# An antibody Fv against an actinomycete DUF222 domain-containing protein

This site on a DUF222 domain-containing protein from Actinomycetes poses a mixed chemical problem. Arginines and aspartates lie among exposed hydrophobic side chains and glycine-rich loops, so a binder must cover nonpolar surface without stranding charges.

Target: MTASGPIAVDLDEGERALLRAGLLDWGGPARPTDALAVAMGFSDAARLSQEARALWQEIERTGSLTAQDWRRVMLAVEIVFVSDVVGSGLDWRFTSGISDTQTIETLRGLQRKLPRWRASVQFTLDNDGRVTDLDPNRPRA

Starting Fv: VH: QVQLQQPGAEVVKPGASVRLSCKASGYTFTNYAMNWVKQRPGQGLEWIGNIYPGDGETNHNEKFKSKATLTADTSSSTAYMQLSSLTSDDSAVYYCARVNYLDPDKIYWGQGTTLTVSS VL: DVQMTQSPASLSVSVGETVTITCRASENIGFDVAWYQQKQGKSPQLLVYAASFLAAGVPSRFSGSGSGTQYSLKINSLQSEDFGSYYCQHQGRTRWTFGSGTKLEIK

This is the structural model for those sequences.
Amino acid sequence: MTASGPIAVDLDEGERALLRAGLLDWGGPARPTDALAVAMGFSDAARLSQEARALWQEIERTGSLTAQDWRRVMLAVEIVFVSDVVGSGLDWRFTSGISDTQTIETLRGLQRKLPRWRASVQFTLDNDGRVTDLDPNRPRA
Amino acid sequence: QVQLQQPGAEVVKPGASVRLSCKASGYTFTNYAMNWVKQRPGQGLEWIGNIYPGDGETNHNEKFKSKATLTADTSSSTAYMQLSSLTSDDSAVYYCARVNYLDPDKIYWGQGTTLTVSS
Amino acid sequence: DVQMTQSPASLSVSVGETVTITCRASENIGFDVAWYQQKQGKSPQLLVYAASFLAAGVPSRFSGSGSGTQYSLKINSLQSEDFGSYYCQHQGRTRWTFGSGTKLEIK
Repeated sequence: MTASGPIAVDLDEGERALLRAGLLDWGGPARPTDALAVAMGFSDAARLSQEARALWQEIERTGSLTAQDWRRVMLAVEIVFVSDVVGSGLDWRFTSGISDTQTIETLRGLQRKLPRWRASVQFTLDNDGRVTDLDPNRPRA
Repeated sequence: QVQLQQPGAEVVKPGASVRLSCKASGYTFTNYAMNWVKQRPGQGLEWIGNIYPGDGETNHNEKFKSKATLTADTSSSTAYMQLSSLTSDDSAVYYCARVNYLDPDKIYWGQGTTLTVSS
Repeated sequence: DVQMTQSPASLSVSVGETVTITCRASENIGFDVAWYQQKQGKSPQLLVYAASFLAAGVPSRFSGSGSGTQYSLKINSLQSEDFGSYYCQHQGRTRWTFGSGTKLEIK
């Protein structure tokens, strides 16, 4: 049985700025589909921006999130930075106020601070690409 | 410590051109867009446009596209706005601003330059 | 381009009153709204960013709310230092739009 309690990350000012920009950018210029939002671990496109704002507020307050929530945060930030299709993409330096070069350096540093999730995190998608069950107490395979 | 320095006042004649300056210090000038904002006496704020000094890309409010030319000199960390064919409607305070509303630590305004277009 | 319709244009109110200023966006802009206070002869000062987050040092009597197309700035229990002009702002992908402003005057 895996403990699902919050994981604290010691964030520097640049990492805080990146997370704030990447999470709050979904409330404006970034326009996800419902299918993308669900694949990222959010309820739907309409709720993604509100949920991302709530995740930023928790990061600002405690610096701690569950493993699943850190994964949702990193997917949101990575996609909004890189994707010109659904995120800020080519306009990132205007929407975020952070250069592409500084963003990738900061992002790599932040990724190294987080546990490697790929084999330890599972979720179920329905035929429409929606997450149907996320139970942080579910035993790992 | 971030500072945006603008001259306090400029007086020019109708029909002339003027180049307003905004000297930045305390940060890497090429990494952040610089915005320009107009405010006529007793009136509201109007966004003119911006420039990203790192690559020279500009965006303009369509109202100001033929009026204002935005440039940046990376060697002196100075943004410039040239206003052409000046009329009394161009008399205003002009601010430069490094502002991103998603990051309150990146909110800086210059003190403004008061431009008077006077016969 | 997004248009920001701000109302009222002016208010004459007394210290201690509660004030609400509104902005309407011409299209859905999510949470991409900031609010500024400007004192006469001074640069604008950020009050609220991302529709509802208070900037550092801003008193808790200020609050922002709204999403989509409708946004509000509320000032509870006005203080004498709160008189001045207020502006909403949308920051689009590469462009900004300000509301026309609200002058808040002492009655």

Structures and outcomes are computed, not measured, and binding changes reflect how a model rates each predicted interface. Binder residues carry HC (heavy chain) or LC (light chain), and unprefixed residues are the target's. Numbering is sequential along each chain. Each step mutates the template, the best design so far.

## Step 1: HC N100A, LC F31Y, LC S52D

With the starting Fv as the baseline, these mutations raise predicted affinity. LC Asp52 turns a hydrogen bond with Arg53 into a salt bridge, and LC Tyr31 adds packing on Gly27 while keeping its backbone hydrogen bond there. HC Ala100 gives up hydrogen bonding to the Thr95 and Ser96 backbone. The charge pair plausibly helps, though it is not isolated. All three carry forward.

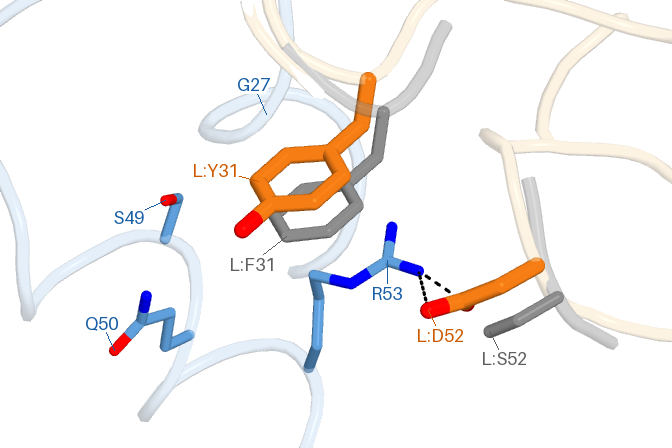
LC F31Y and LC S52D near Gly27, Ser49 and Arg53, with old side chains gray, new ones orange and target residues blue. In every panel, a dashed line is a polar contact in that particular model; the text goes by what most predictions agree on, which may be fewer bonds.

## Step 2: HC Y101K, LC D32H, LC D52E

The complex bearing these mutations is likely far looser than with the template. The model finds no reliable pose, leaving the cause open. In the template, HC Tyr101 grazes Phe94 and Thr95, LC Asp32 rests on Gly28, and LC Asp52 pairs with Arg53.

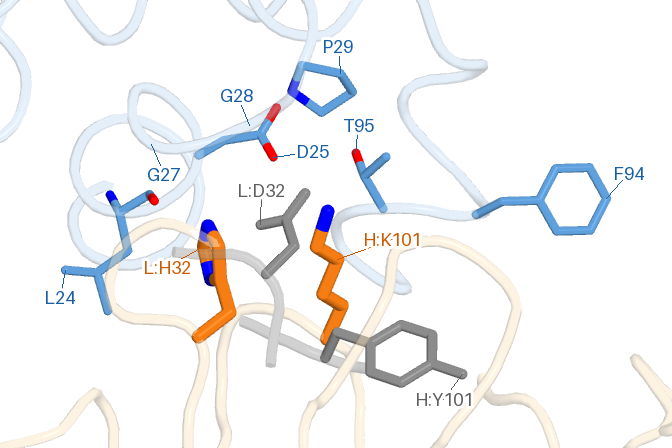
HC Y101K and LC D32H near Gly28, Phe94 and Thr95.

## Step 3: HC A100F, HC Y101W, LC G30S

In comparison to the template, this variant shows a large predicted loss of affinity. The bulkier CDR-H3 residues hardly reach the target. LC Ser30 packs on Gly27, but neighbouring LC Tyr31 loses its packing and backbone hydrogen bond there, suggesting disturbed loop placement.

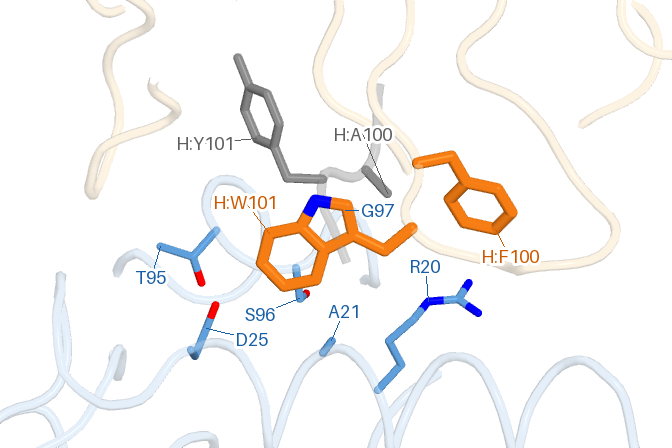
HC Y101W and HC A100F near Asp25, Thr95 and Gly97, with the old binder laid onto the new pose.

## Step 4: HC D55N

Against the template, HC D55N lowers predicted affinity. The CDR-H2 salt bridge to Arg93 dwindles to a glancing contact. Asparagine is about the size of aspartate, so the charge is probably what matters.

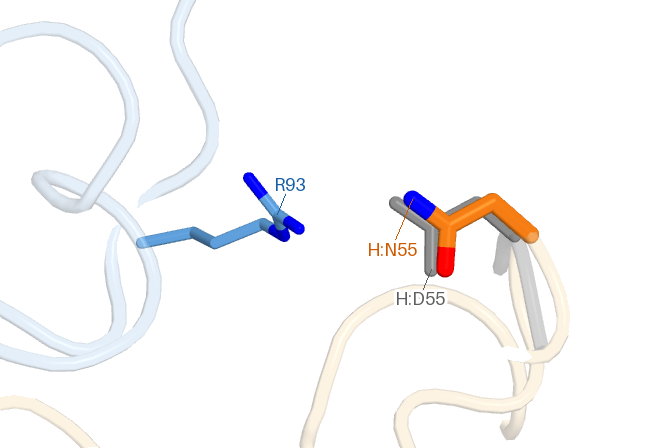
HC D55N beside Arg93, with the old binder laid onto the new pose.

## Step 5: HC E57D, HC V99L, HC D103N

The complex with these mutations is likely tighter than with the template. The shorter HC Asp57 keeps the salt bridge to Arg93 and no longer sits near Asp91, which may relieve repulsion. HC Asn103 trades a salt bridge with Arg20 for hydrogen bonds to Arg20 and the Ser96 backbone, plus packing on Ala17. HC Leu99 only brushes Phe94. The three carry forward together, their separate effects unknown.

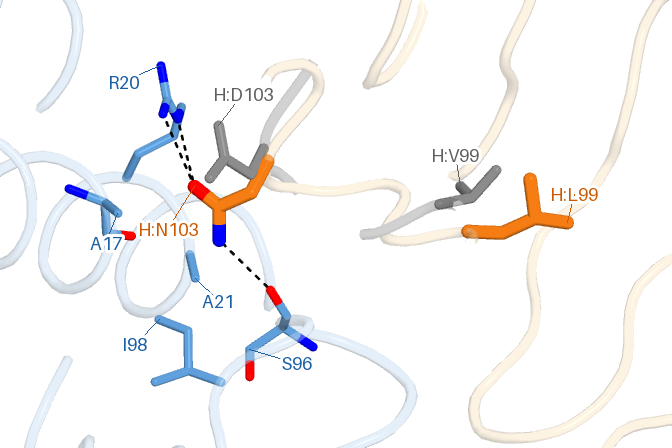
HC D103N and HC V99L, with Ala17, Arg20 and Ser96.

## Step 6: LC F53E

Compared with the template, the binder carrying LC F53E shows a large drop in predicted affinity. The CDR-L2 phenylalanine covers Leu24, Arg53, Trp56 and Gln57, whereas glutamate offers only hydrogen bonding to Gln57. Even beside an arginine, this patch appears to need nonpolar cover.

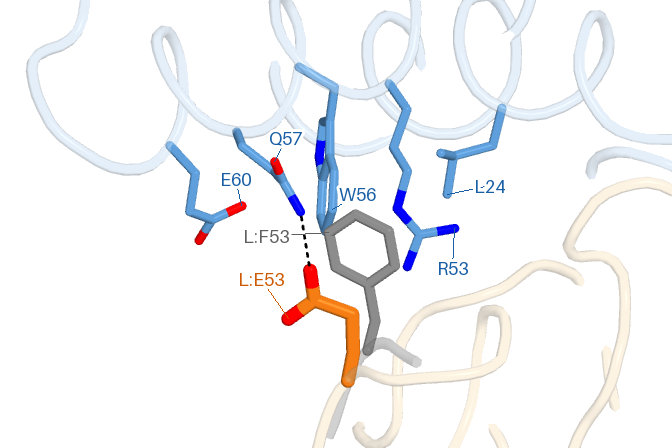
LC F53E among Leu24, Arg53, Trp56 and Gln57.

## Step 7: HC Y101F, HC D105S, LC R93F

Relative to the template, these mutations sharply lower predicted affinity, and no dependable pose emerges. They remove the groups that form salt bridges from HC Asp105 to Arg20 and from LC Arg93 to Asp91. LC Arg93 also hydrogen-bonds to the Gly87 and Ser88 backbone, which phenylalanine's ring cannot do. Either loss could contribute.

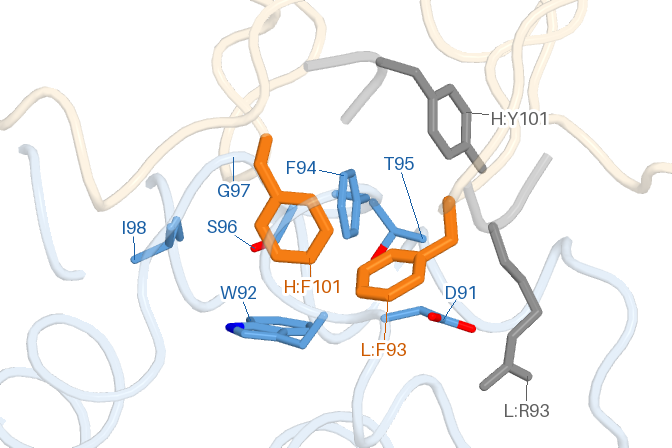
LC R93F and HC Y101F near Asp91, Phe94 and Thr95, with the variant laid onto the template's pose.

## Step 8: HC Y52F, HC N103L, LC Y31W

The complex bearing these mutations is likely about as tight as with the template, which stays. HC Phe52 keeps its packing on Arg93 and Phe94, while LC Trp31 keeps the Gly27 backbone bond and reaches Gln50. HC Leu103 exchanges hydrogen bonds for packing on Ile98. These positions seem tolerant, although gains and losses may cancel.

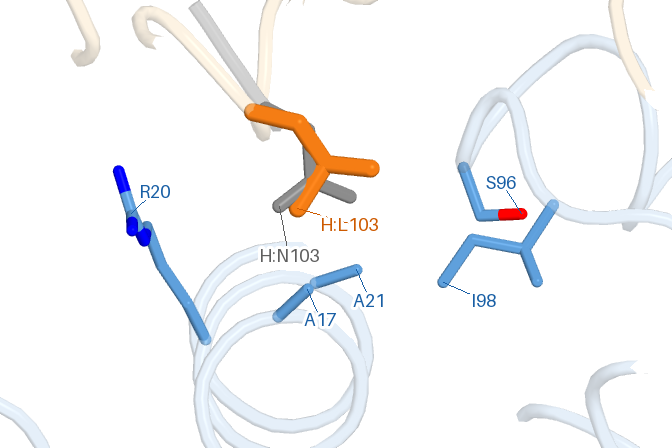
HC N103L near Ala17, Arg20 and Ile98.

## Step 9: HC N103P, LC Y31I, LC R93M

Next to the template, this variant shows a large loss of predicted affinity and has no trustworthy pose. Methionine cannot pair with Asp91 as LC Arg93 does, proline constrains CDR-H3, and isoleucine removes the ring lying against Arg53. Any of these may be responsible.

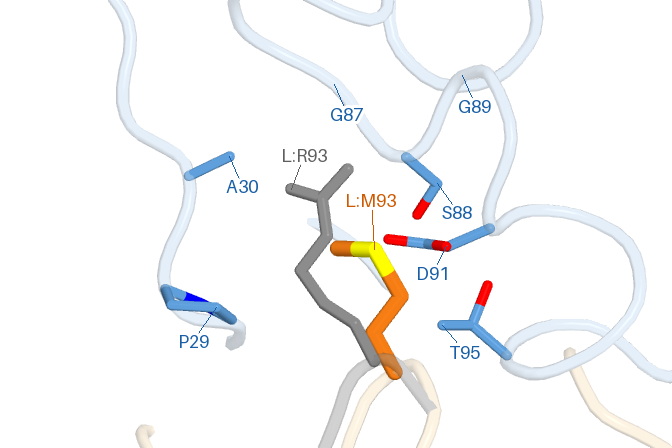
LC R93M near Gly87, Ser88 and Asp91, with the variant laid onto the template's pose.

## Step 10: HC D55L, LC N28L, LC R93F

With the template as the baseline, these mutations greatly lower predicted affinity. HC Leu55 packs on Phe94 and LC Phe93 on Pro29 and Thr95, but the salt bridges to Arg93 and Asp91 from these positions are gone. LC Leu28 makes no lasting contact. The pose shifts, suggesting that those charge pairs help position the Fv.

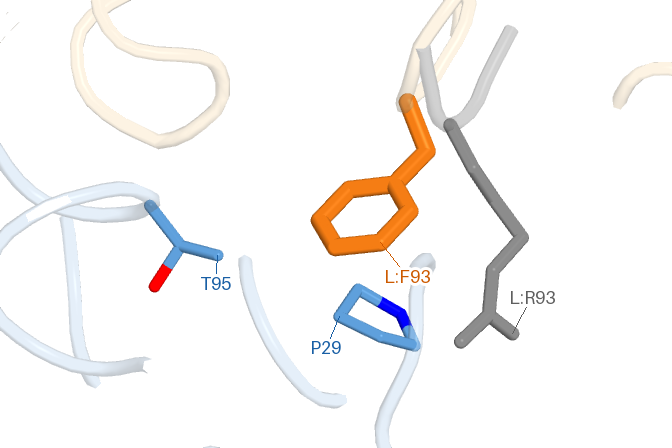
LC R93F near Pro29 and Thr95, with the old binder laid onto the new pose.

## Step 11: LC D32A

The complex bearing LC D32A is likely tighter than with the template. The CDR-L1 aspartate only skims Gly27, Gly28 and Pro29, while alanine settles on Gly28. A methyl group probably suits this uncharged loop better than a carboxylate that must shed water without gaining a partner. The mutation carries forward.

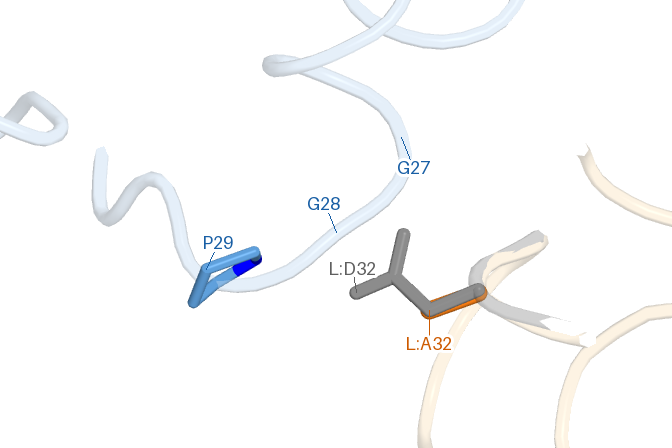
LC D32A against Gly27, Gly28 and Pro29.

## Step 12: HC N31Y, HC D57W, HC P104V

In comparison to the template, this variant shows a steep fall in predicted affinity. HC Tyr31 gains a backbone hydrogen bond with Ser99, but HC Trp57 replaces a salt bridge to Arg93 with packing alone, and HC Val104 scarcely meets Arg20. The weakened contacts at these arginines may outweigh the new bond.

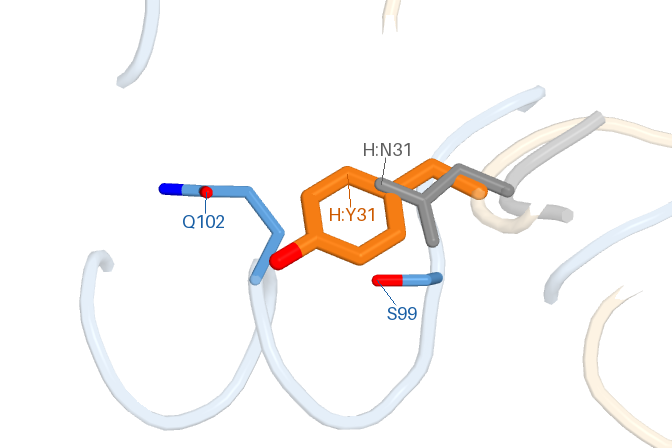
HC N31Y near Ser99 and Gln102.

## Step 13: HC N103D, HC P104E, LC R93M

Against the template, these mutations strongly lower predicted affinity, and the model cannot place the Fv with confidence. HC Asp103 restores the starting residue, so the likelier causes are loss of the proline on Arg20 or of the charge facing Asp91.

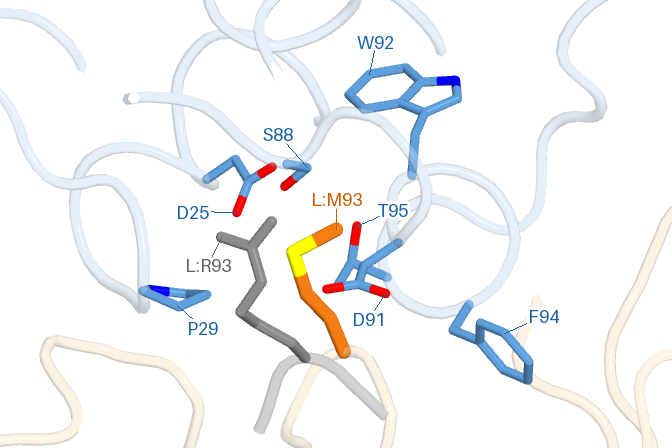
LC R93M near Pro29, Ser88 and Asp91, with the variant laid onto the template's pose.

## Step 14: HC P104I

The complex bearing HC P104I is likely much looser than with the template. Isoleucine still packs on Arg20, but nearby HC Leu102 loses contact with Ala21, Leu24 and Ser96. Proline restricts the backbone, so it probably holds CDR-H3 in the shape that seats this leucine.

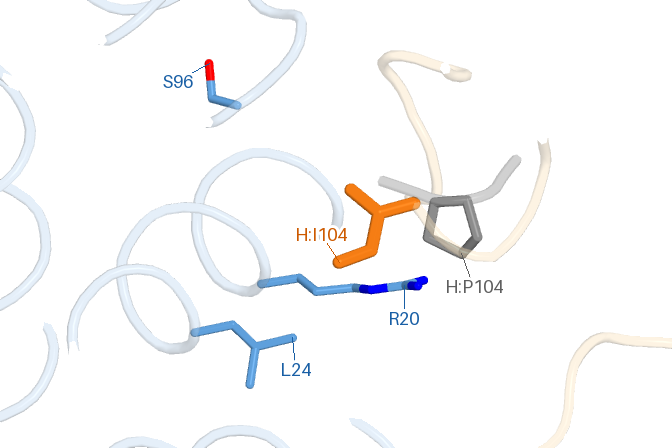
HC P104I with Arg20, Leu24 and Ser96.

## Step 15: HC L102R, HC N103D, LC T94P

Compared with the template, this variant shows a large predicted loss of affinity. HC Arg102 hydrogen-bonds to the Leu24 backbone but gives up leucine's packing on Ala21, Asp25, Thr95 and Ser96. HC Asp103 gains a salt bridge to Arg20 as HC Asp105 loses its own, and LC Pro94 no longer packs on Asp91. A long, charged side chain may fit the leucine's niche poorly, though it is not tested alone.

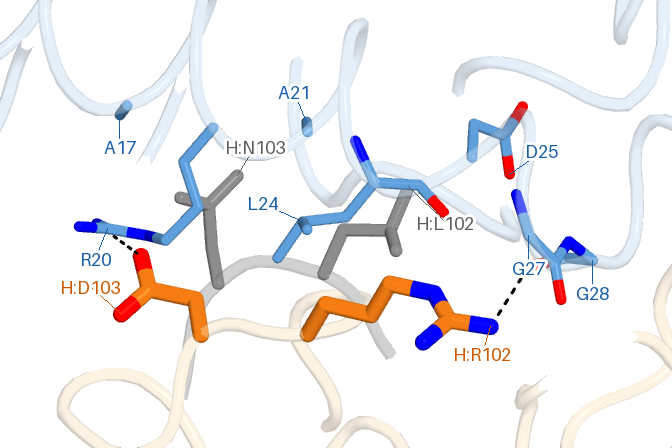
HC L102R and HC N103D near Arg20, Ala21, Leu24 and Asp25.

## Step 16: HC D55L, LC D52Y, LC R93E

Relative to the template, these mutations lower predicted affinity severely, leaving no credible pose. They remove charges that pair with Arg93, Arg53 and Asp91, and the new glutamate would be expected to repel Asp91.

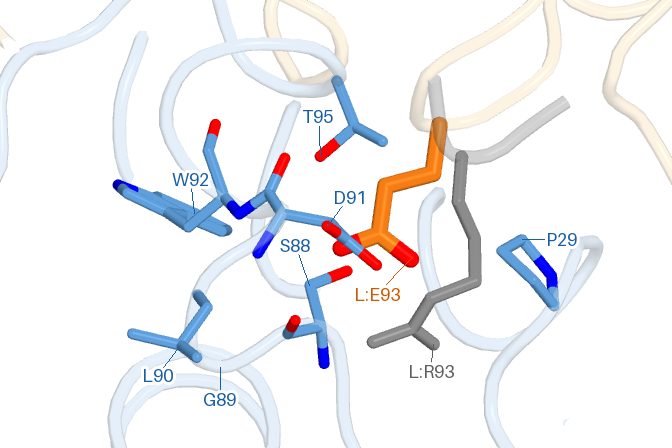
LC R93E near Ser88 and Asp91, with the variant laid onto the template's pose.

## Step 17: HC N59A, HC K106R, LC G30N

The complex with these mutations is likely looser than with the template. HC Arg106 gains hydrogen bonding to the Gly97 backbone, and HC Ala59 drops a faint contact with Phe94. LC Asn30 packs on Gly27 while LC Tyr31 loses its backbone bond there. That echoes step 3 and hints that glycine suits LC position 30.

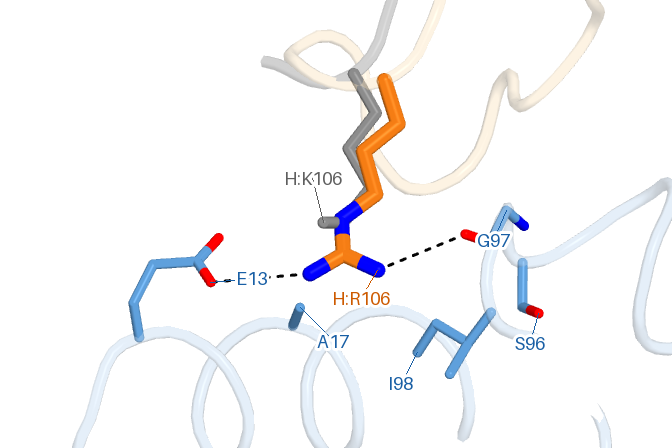
HC K106R near Ala17, Ser96 and Gly97.

## The resulting design

The best design comes from step 11 and is predicted to bind far better than the start, with a confidently modelled interface. It carries HC E57D, V99L, N100A and D103N, and LC F31Y, D32A and S52D.

Final Fv: VH: QVQLQQPGAEVVKPGASVRLSCKASGYTFTNYAMNWVKQRPGQGLEWIGNIYPGDGDTNHNEKFKSKATLTADTSSSTAYMQLSSLTSDDSAVYYCARLAYLNPDKIYWGQGTTLTVSS VL: DVQMTQSPASLSVSVGETVTITCRASENIGYAVAWYQQKQGKSPQLLVYAADFLAAGVPSRFSGSGSGTQYSLKINSLQSEDFGSYYCQHQGRTRWTFGSGTKLEIK

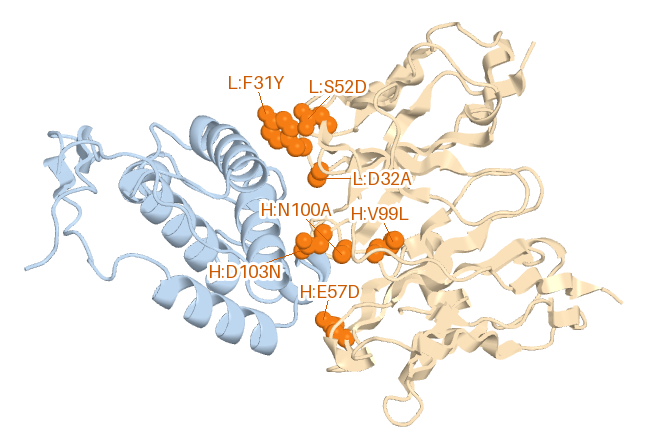
The final complex, with the target pale blue, the binder pale orange and side chains that differ from the start as orange spheres.

## What this target wants

The predictions favor matched charges: aspartates at HC 55 and 57 for Arg93, at LC 52 for Arg53 and at HC 105 for Arg20, with LC Arg93 facing Asp91. Only HC Asp55 is tested alone, but every variant replacing LC Arg93 fares far worse.

They also favor nonpolar cover from LC Phe53 over Leu24 and Trp56, an aromatic ring at HC 52 on Phe94, and HC Leu102 between Ala21 and Thr95, apparently positioned by HC Pro104. The Gly27 to Pro29 loop suits glycine at LC 30, an aromatic at LC 31 and a small, neutral residue at LC 32.

On these predictions, avoid neutralizing paired charges, putting carboxylates against nonpolar surface and replacing the CDR-H3 proline, and be wary of added bulk at HC 100 and 101.